Nanobody design against antibiotic biosynthesis monooxygenase

Target, antibiotic biosynthesis monooxygenase: MLINAVVYTVPEDRADEVERMFAELAAASRKEPGCLGYEVMRGGEGARGTFALFEKWRDQAALDEHMAAEHFIRLGLNGVRPIATGRTAVKGALVA

Starting nanobody, numbered sequentially along its chain: EVQLVESGGGLVQAGGSLRLSCVASGIIIDNQLMAWYRQPPGNERDWVATIFKRIIQYADSVKGRFTVSRDNAKNTLYLQMNSLEPEDTATYYCWDDDRDIWGQGTLVTVSS

All structures and binding effects were computed rather than measured.

The first trial, Lys53Gly, removed a CDR2 side chain that formed a salt bridge with Asp64 on a target helix. It was predicted to destabilize the complex greatly. No reliable binding position emerged, suggesting that this starting design depended on the charge pair or could not accommodate glycine's flexibility.

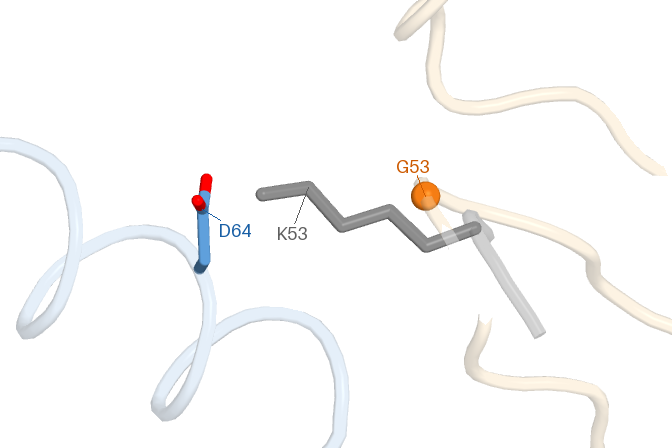
Lys53Gly beside target Asp64, with the old side chain gray, the new one orange and target residues blue. Throughout, dashed lines are the polar contacts of just the one model drawn; the text follows the consensus of the predictions, so the two can differ.

Thr50Gly + Phe52Gly + Lys53Leu + Gln57Asn altered CDR2 residues that touched, respectively, target Ile73 and Leu77, Asp64 and Met67, Asp64, and Ala68 and Ile73. The variant ranked far worse and could not be placed with confidence. Losing both packing surface and a charge probably left CDR2 little to hold.

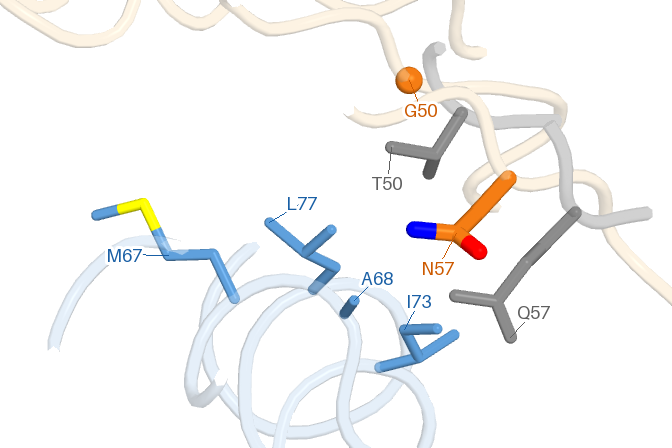
Gln57Asn and Thr50Gly with target Met67, Ala68, Ile73 and Leu77.

Next came Ile55Phe + Asp97His. Ile55 in CDR2 rested on target Ala68, while Asp97 in CDR3 made a salt bridge and a backbone hydrogen bond with Arg87 on a target strand. The pair was predicted to be helpful and was kept. Phe55 spread across target Asp64, Glu65 and Ala68, and His97 packed against Leu77, so broader packing may have outweighed the lost bonds.

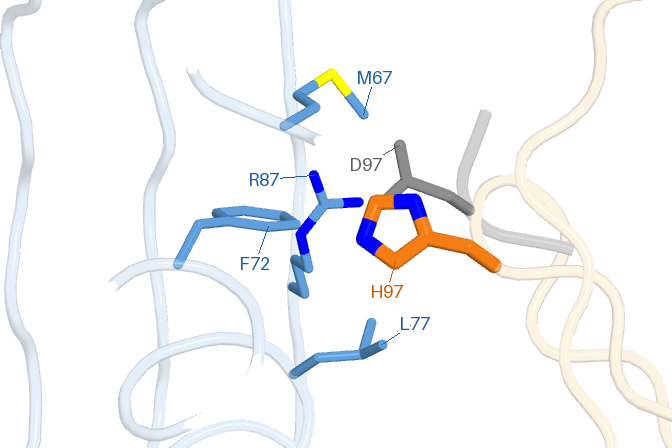
Asp97His with target Met67, Phe72, Leu77 and Arg87.

In Gln32Arg + Arg54Gly + His97Gln + Arg99Asp, only His97 had a firm contact, with target Leu77. Arg54 grazed target Glu65, and the others had no lasting partner. The set was predicted to be very harmful. Gln97 still met Leu77 and gained a backbone hydrogen bond to target Arg81, so the contacts offered little explanation.

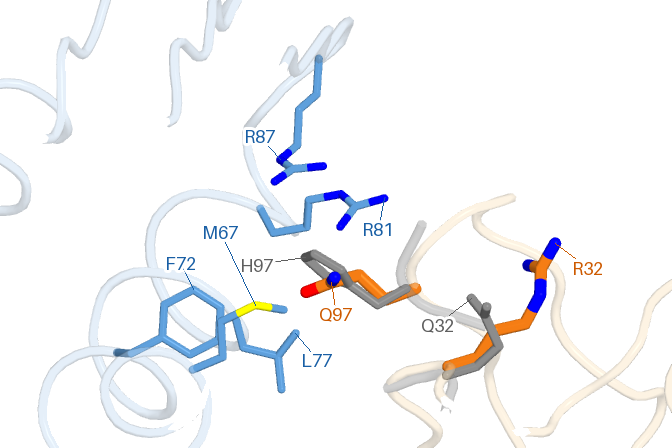
His97Gln and Gln32Arg with target Met67, Phe72, Leu77, Arg81 and Arg87.

Phe52Thr + His97Asp replaced the ring lying on target Asp64 and Met67 and the one lying on Leu77. This ranked far below the best design so far. The nanobody shifted, and although Asp97 regained target Arg87, Thr52 made no stable contact and Lys53 lost Asp64. A more polar residue at 52 may have loosened CDR2.

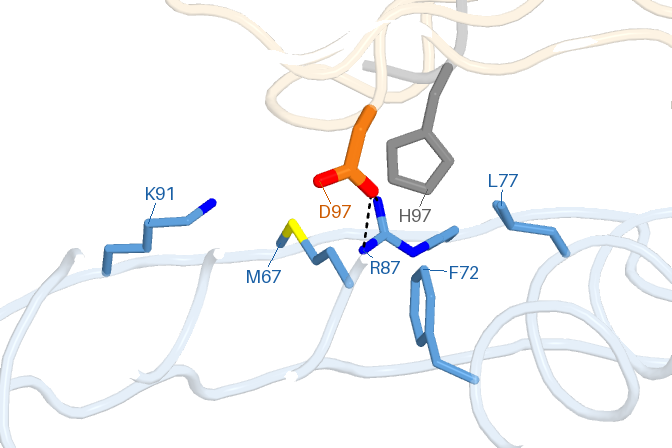
His97Asp with target Met67, Phe72, Leu77, Arg87 and Lys91.

Phe55Val shrank the side chain covering target Asp64, Glu65 and Ala68. It was predicted to be harmless but no improvement, and Phe55 stayed. Val55 only brushed Ala68, while the binder's Leu33 and Tyr37 recovered earlier contacts, perhaps compensating. The ring therefore seemed dispensable here.

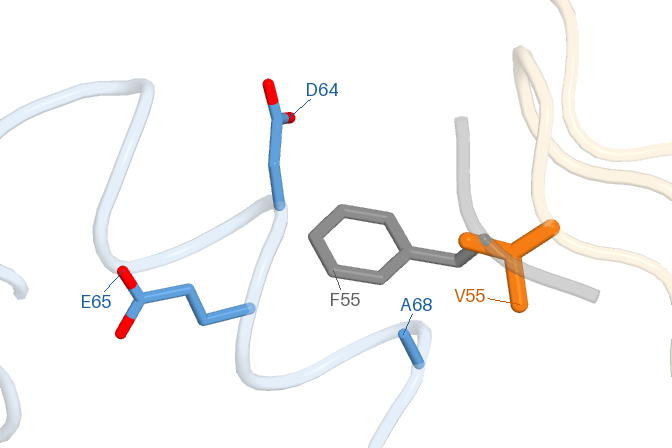
Phe55Val with target Asp64, Glu65 and Ala68.

Trp95Tyr + Asp100Leu changed CDR3, where Trp95 packed against target Leu77 and Arg81 and Asp100 formed a salt bridge with Arg81. Together they were predicted to destabilize the complex strongly. Tyr95 hydrogen-bonded to the Arg81 backbone, and Leu100 touched target Arg81, Ala84, Gly86 and Arg87. Leaving those arginines beside a hydrophobic group instead of an acid may have been costly.

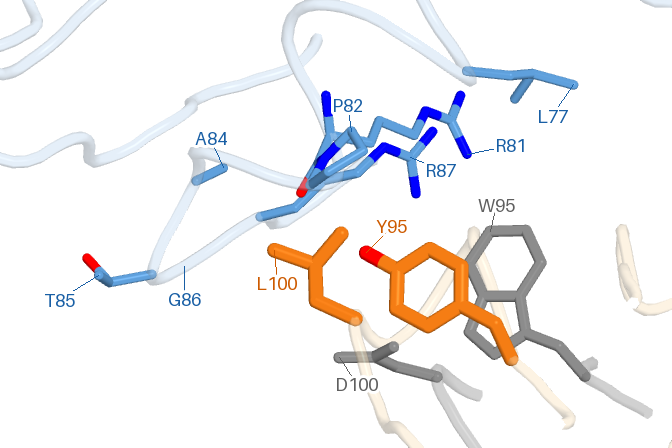
Asp100Leu and Trp95Tyr with target Leu77, Arg81, Ala84, Gly86 and Arg87.

Phe52Tyr + Asp100Glu added a hydroxyl to the ring on target Asp64 and Met67 and lengthened the acid paired with Arg81. The result ranked worse. Both contacts survived, and Tyr52 added a hydrogen bond to Asp64. Possibly that bond did not repay the cost of pulling polar groups from water, though either replacement could have been responsible.

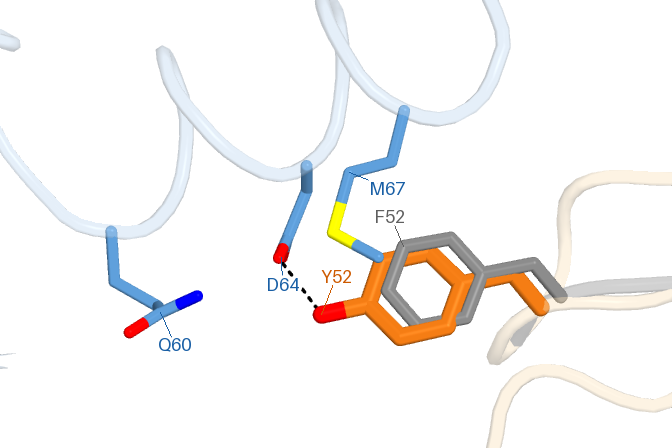
Phe52Tyr with target Gln60, Asp64 and Met67.

Trp95Tyr was then tried alone, at the position touching target Leu77 and Arg81. Predicted to stabilize the complex, it was carried forward. Tyr95 kept Leu77, while the binder's His97 reached target Arg81, Leu33 reached Phe72 and Thr50 reached Ile73. The smaller ring may have let the surfaces settle together. This also implicated Asp100Leu in the earlier pair's decline.

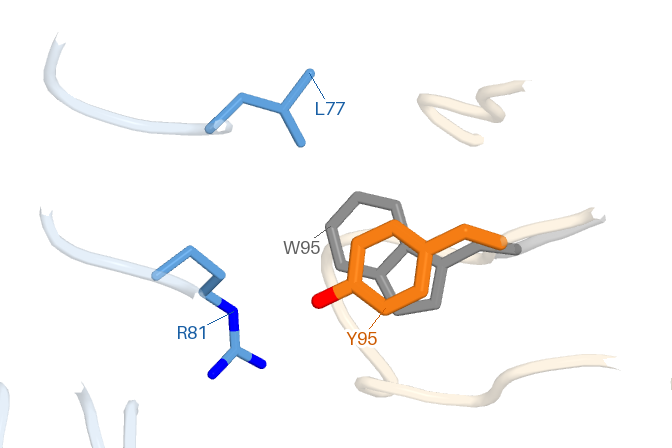
Trp95Tyr with target Leu77 and Arg81.

Gln57Asn shortened the side chain at the position hydrogen-bonded to the backbone of target Ala68. The prediction was that it was harmful. Asn57 kept the bond and touched target Ile73, but the binder's Leu33, Thr50 and Phe55 each lost packing. In this setting, the shorter reach may have pulled its neighbors out of place.

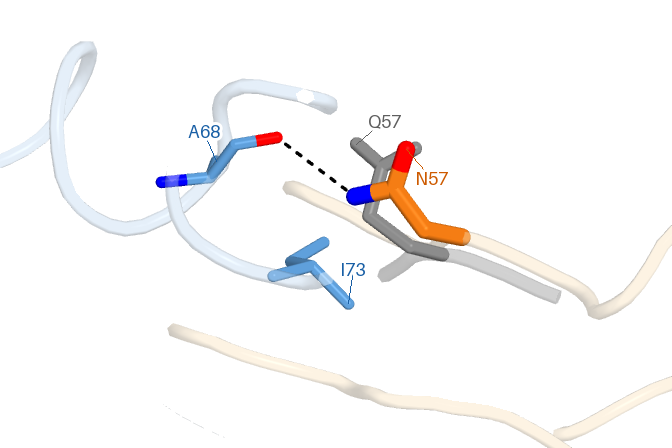
Gln57Asn with target Ala68 and Ile73.

Lys53Tyr + Phe55Tyr replaced the lysine paired with target Asp64 and the ring over Asp64, Glu65 and Ala68. The design ranked much worse, with no dependable binding geometry. Two bulky phenols may have crowded the helix, and the salt bridge was gone too.

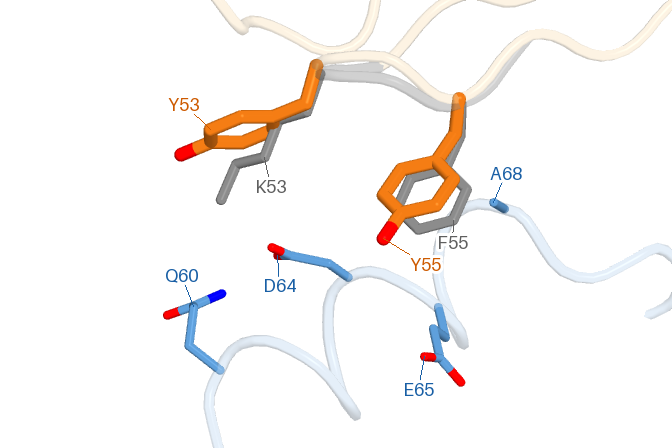
Phe55Tyr and Lys53Tyr, laid onto the earlier design's pose, with target Gln60, Asp64, Glu65 and Ala68.

Lys53Pro + Phe55Tyr + Tyr95Thr + Asp98Leu changed those same CDR2 positions, along with Tyr95 on target Leu77 and Asp98, which formed a salt bridge with Arg87. A large destabilization of the complex was predicted, and its arrangement was uncertain. Removing charge pairs from both loops, shrinking position 95 and constraining CDR2 with proline could all have contributed.

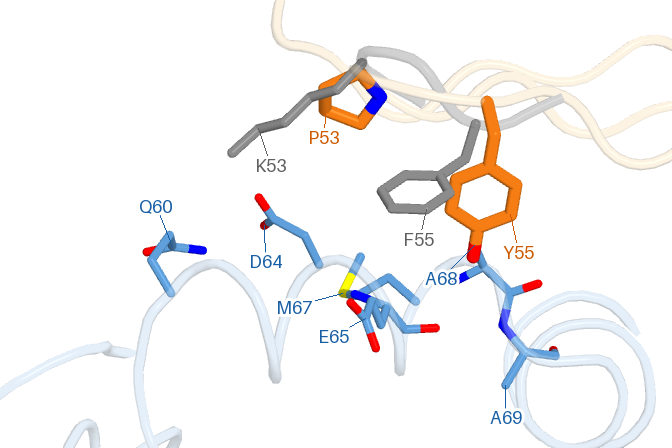
Phe55Tyr and Lys53Pro, laid onto the earlier design's pose, with target Asp64, Glu65, Met67 and Ala68.

Phe52Val put a small branched group in place of the ring on target Asp64 and Met67. It ranked about level with the best design so far and was not kept. Val52 held both contacts, suggesting that a compact nonpolar group was enough.

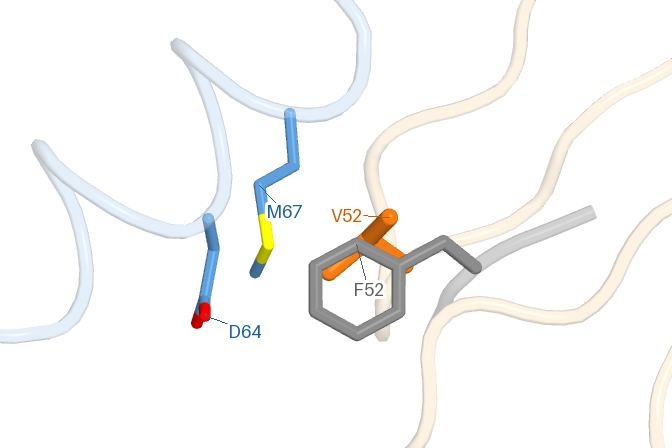
Phe52Val with target Asp64 and Met67.

Phe52Val + Lys53Gly + Gln57Asn + Asp98Glu changed the residue on target Asp64 and Met67, the salt bridges to Asp64 and Arg87, and the hydrogen-bond partner of Ala68. The combination ranked better and became the best design so far. Val52 additionally reached target Ala68, Phe55 moved toward Ala61, Asn57 kept its bond and met Ile73, and Glu98 held Arg87. Gly53 merely skimmed Asp64. Lys53Gly and Gln57Asn had each ranked worse alone in earlier designs, so the trimmed CDR2 may have fitted as a unit, although Glu98 could also have helped.

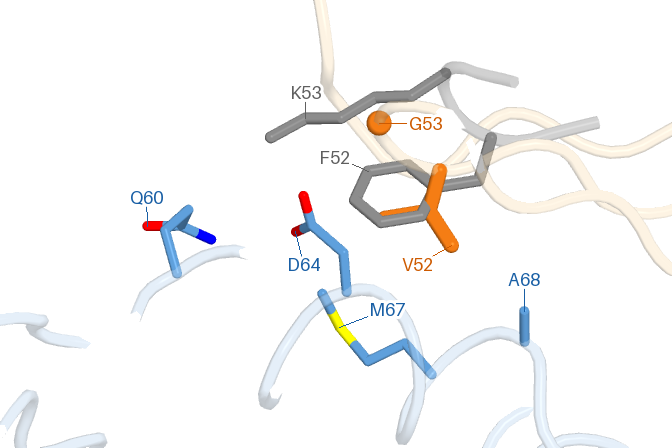
Phe52Val and Lys53Gly with target Gln60, Asp64, Met67 and Ala68.

In Gly53Ser + Arg54Leu + Phe55Tyr + Arg99Thr, the old Phe55 packed against target Ala61, Asp64 and Glu65, while Gly53, Arg54 and Arg99 lightly touched Asp64, Ala61 and Arg81, respectively. These replacements were predicted to be harmful. Ser53 met Asp64, Tyr55 traded Ala61 for Ala68, and Leu54 and Thr99 found no lasting partners. Glu98 also lost its salt bridge to target Arg87, one plausible cause.

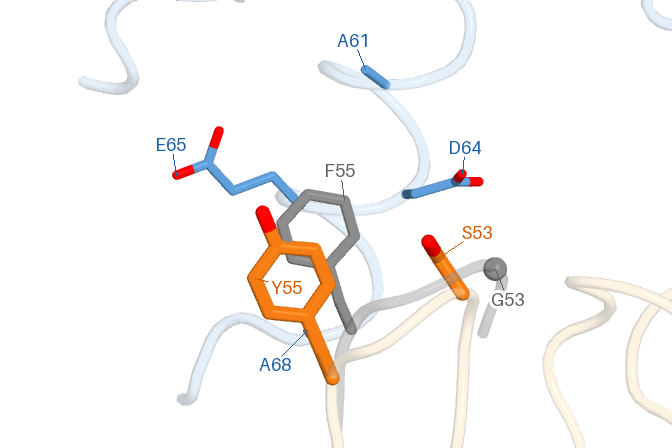
Phe55Tyr and Gly53Ser with target Ala61, Asp64, Glu65 and Ala68.

Leu33Val + Gly53Gln shortened the CDR1 residue on target Met67 and added a side chain where glycine skimmed Asp64. It ranked far worse. Val33 kept Met67, Gln53 pressed against Asp64, and Phe55 slid from target Ala61 to Ala68. Added bulk may have displaced CDR2, but these modest changes did not explain so large a drop.

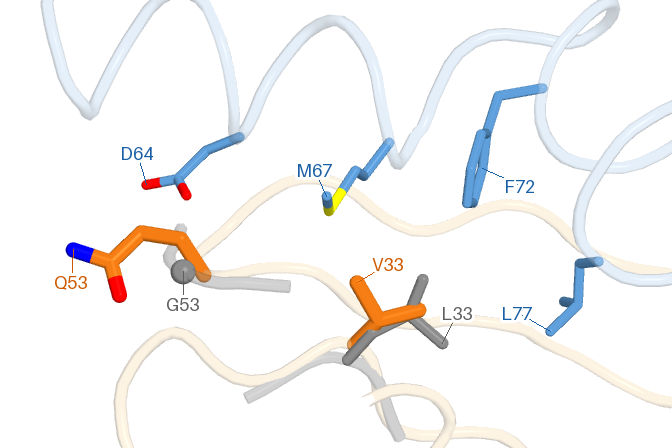
Leu33Val and Gly53Gln with target Asp64, Met67, Phe72 and Leu77.

Val52Leu enlarged the residue nestled against target Asp64, Met67 and Ala68. It was predicted to destabilize the complex. Leu52 lost Ala68, and the binder's Leu33, Phe55 and Tyr95 lost target Met67, Ala61 and Leu77, respectively. Although phenylalanine had fitted earlier, the remodeled loop apparently suited valine's compact shape.

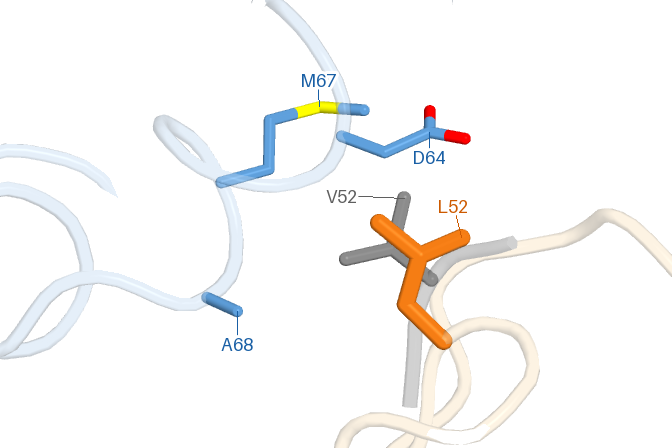
Val52Leu with target Asp64, Met67 and Ala68.

The best design overall carried Phe52Val + Lys53Gly + Ile55Phe + Gln57Asn + Trp95Tyr + Asp97His + Asp98Glu. It ranked far better than the start, and its interface was modeled with confidence.

Final nanobody: EVQLVESGGGLVQAGGSLRLSCVASGIIIDNQLMAWYRQPPGNERDWVATIVGRFINYADSVKGRFTVSRDNAKNTLYLQMNSLEPEDTATYYCYDHERDIWGQGTLVTVSS

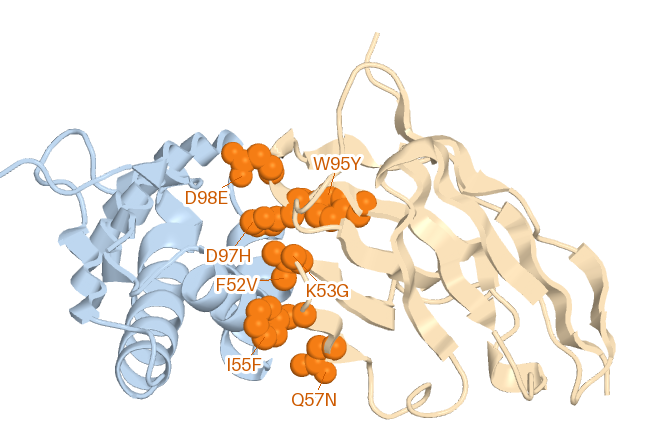
The whole final complex, with the target pale blue, the binder pale orange and side chains that differ from the start as orange spheres.

The predictions favored a binder that covered the target's helical face from Ala61 to Arg81 with snug, largely nonpolar packing. Around target Met67 and Ala68, that meant Leu33 and a compact Val52, with Gly53 next door, Phe55 over Ala61, Asp64 and Glu65, and Asn57 bonded to the Ala68 backbone. Framework Trp47 covered target Ile73 and Asn78, and Tyr37 hydrogen-bonded to Asn78, though neither was varied. In CDR3, the predictions favored medium-sized rings, Tyr95 and His97, against target Leu77, and acids at 98 and 100 facing Arg87 and Arg81.

Designs ranked worse when they carried polar residues at binder position 52, tyrosine at 55, or leucine in place of the acid at 98 or 100, although these always came with other replacements. The predictions also argued against enlarging 52 or 53 in the trimmed CDR2, and against giving up the Lys53 salt bridge without reshaping the loop around it.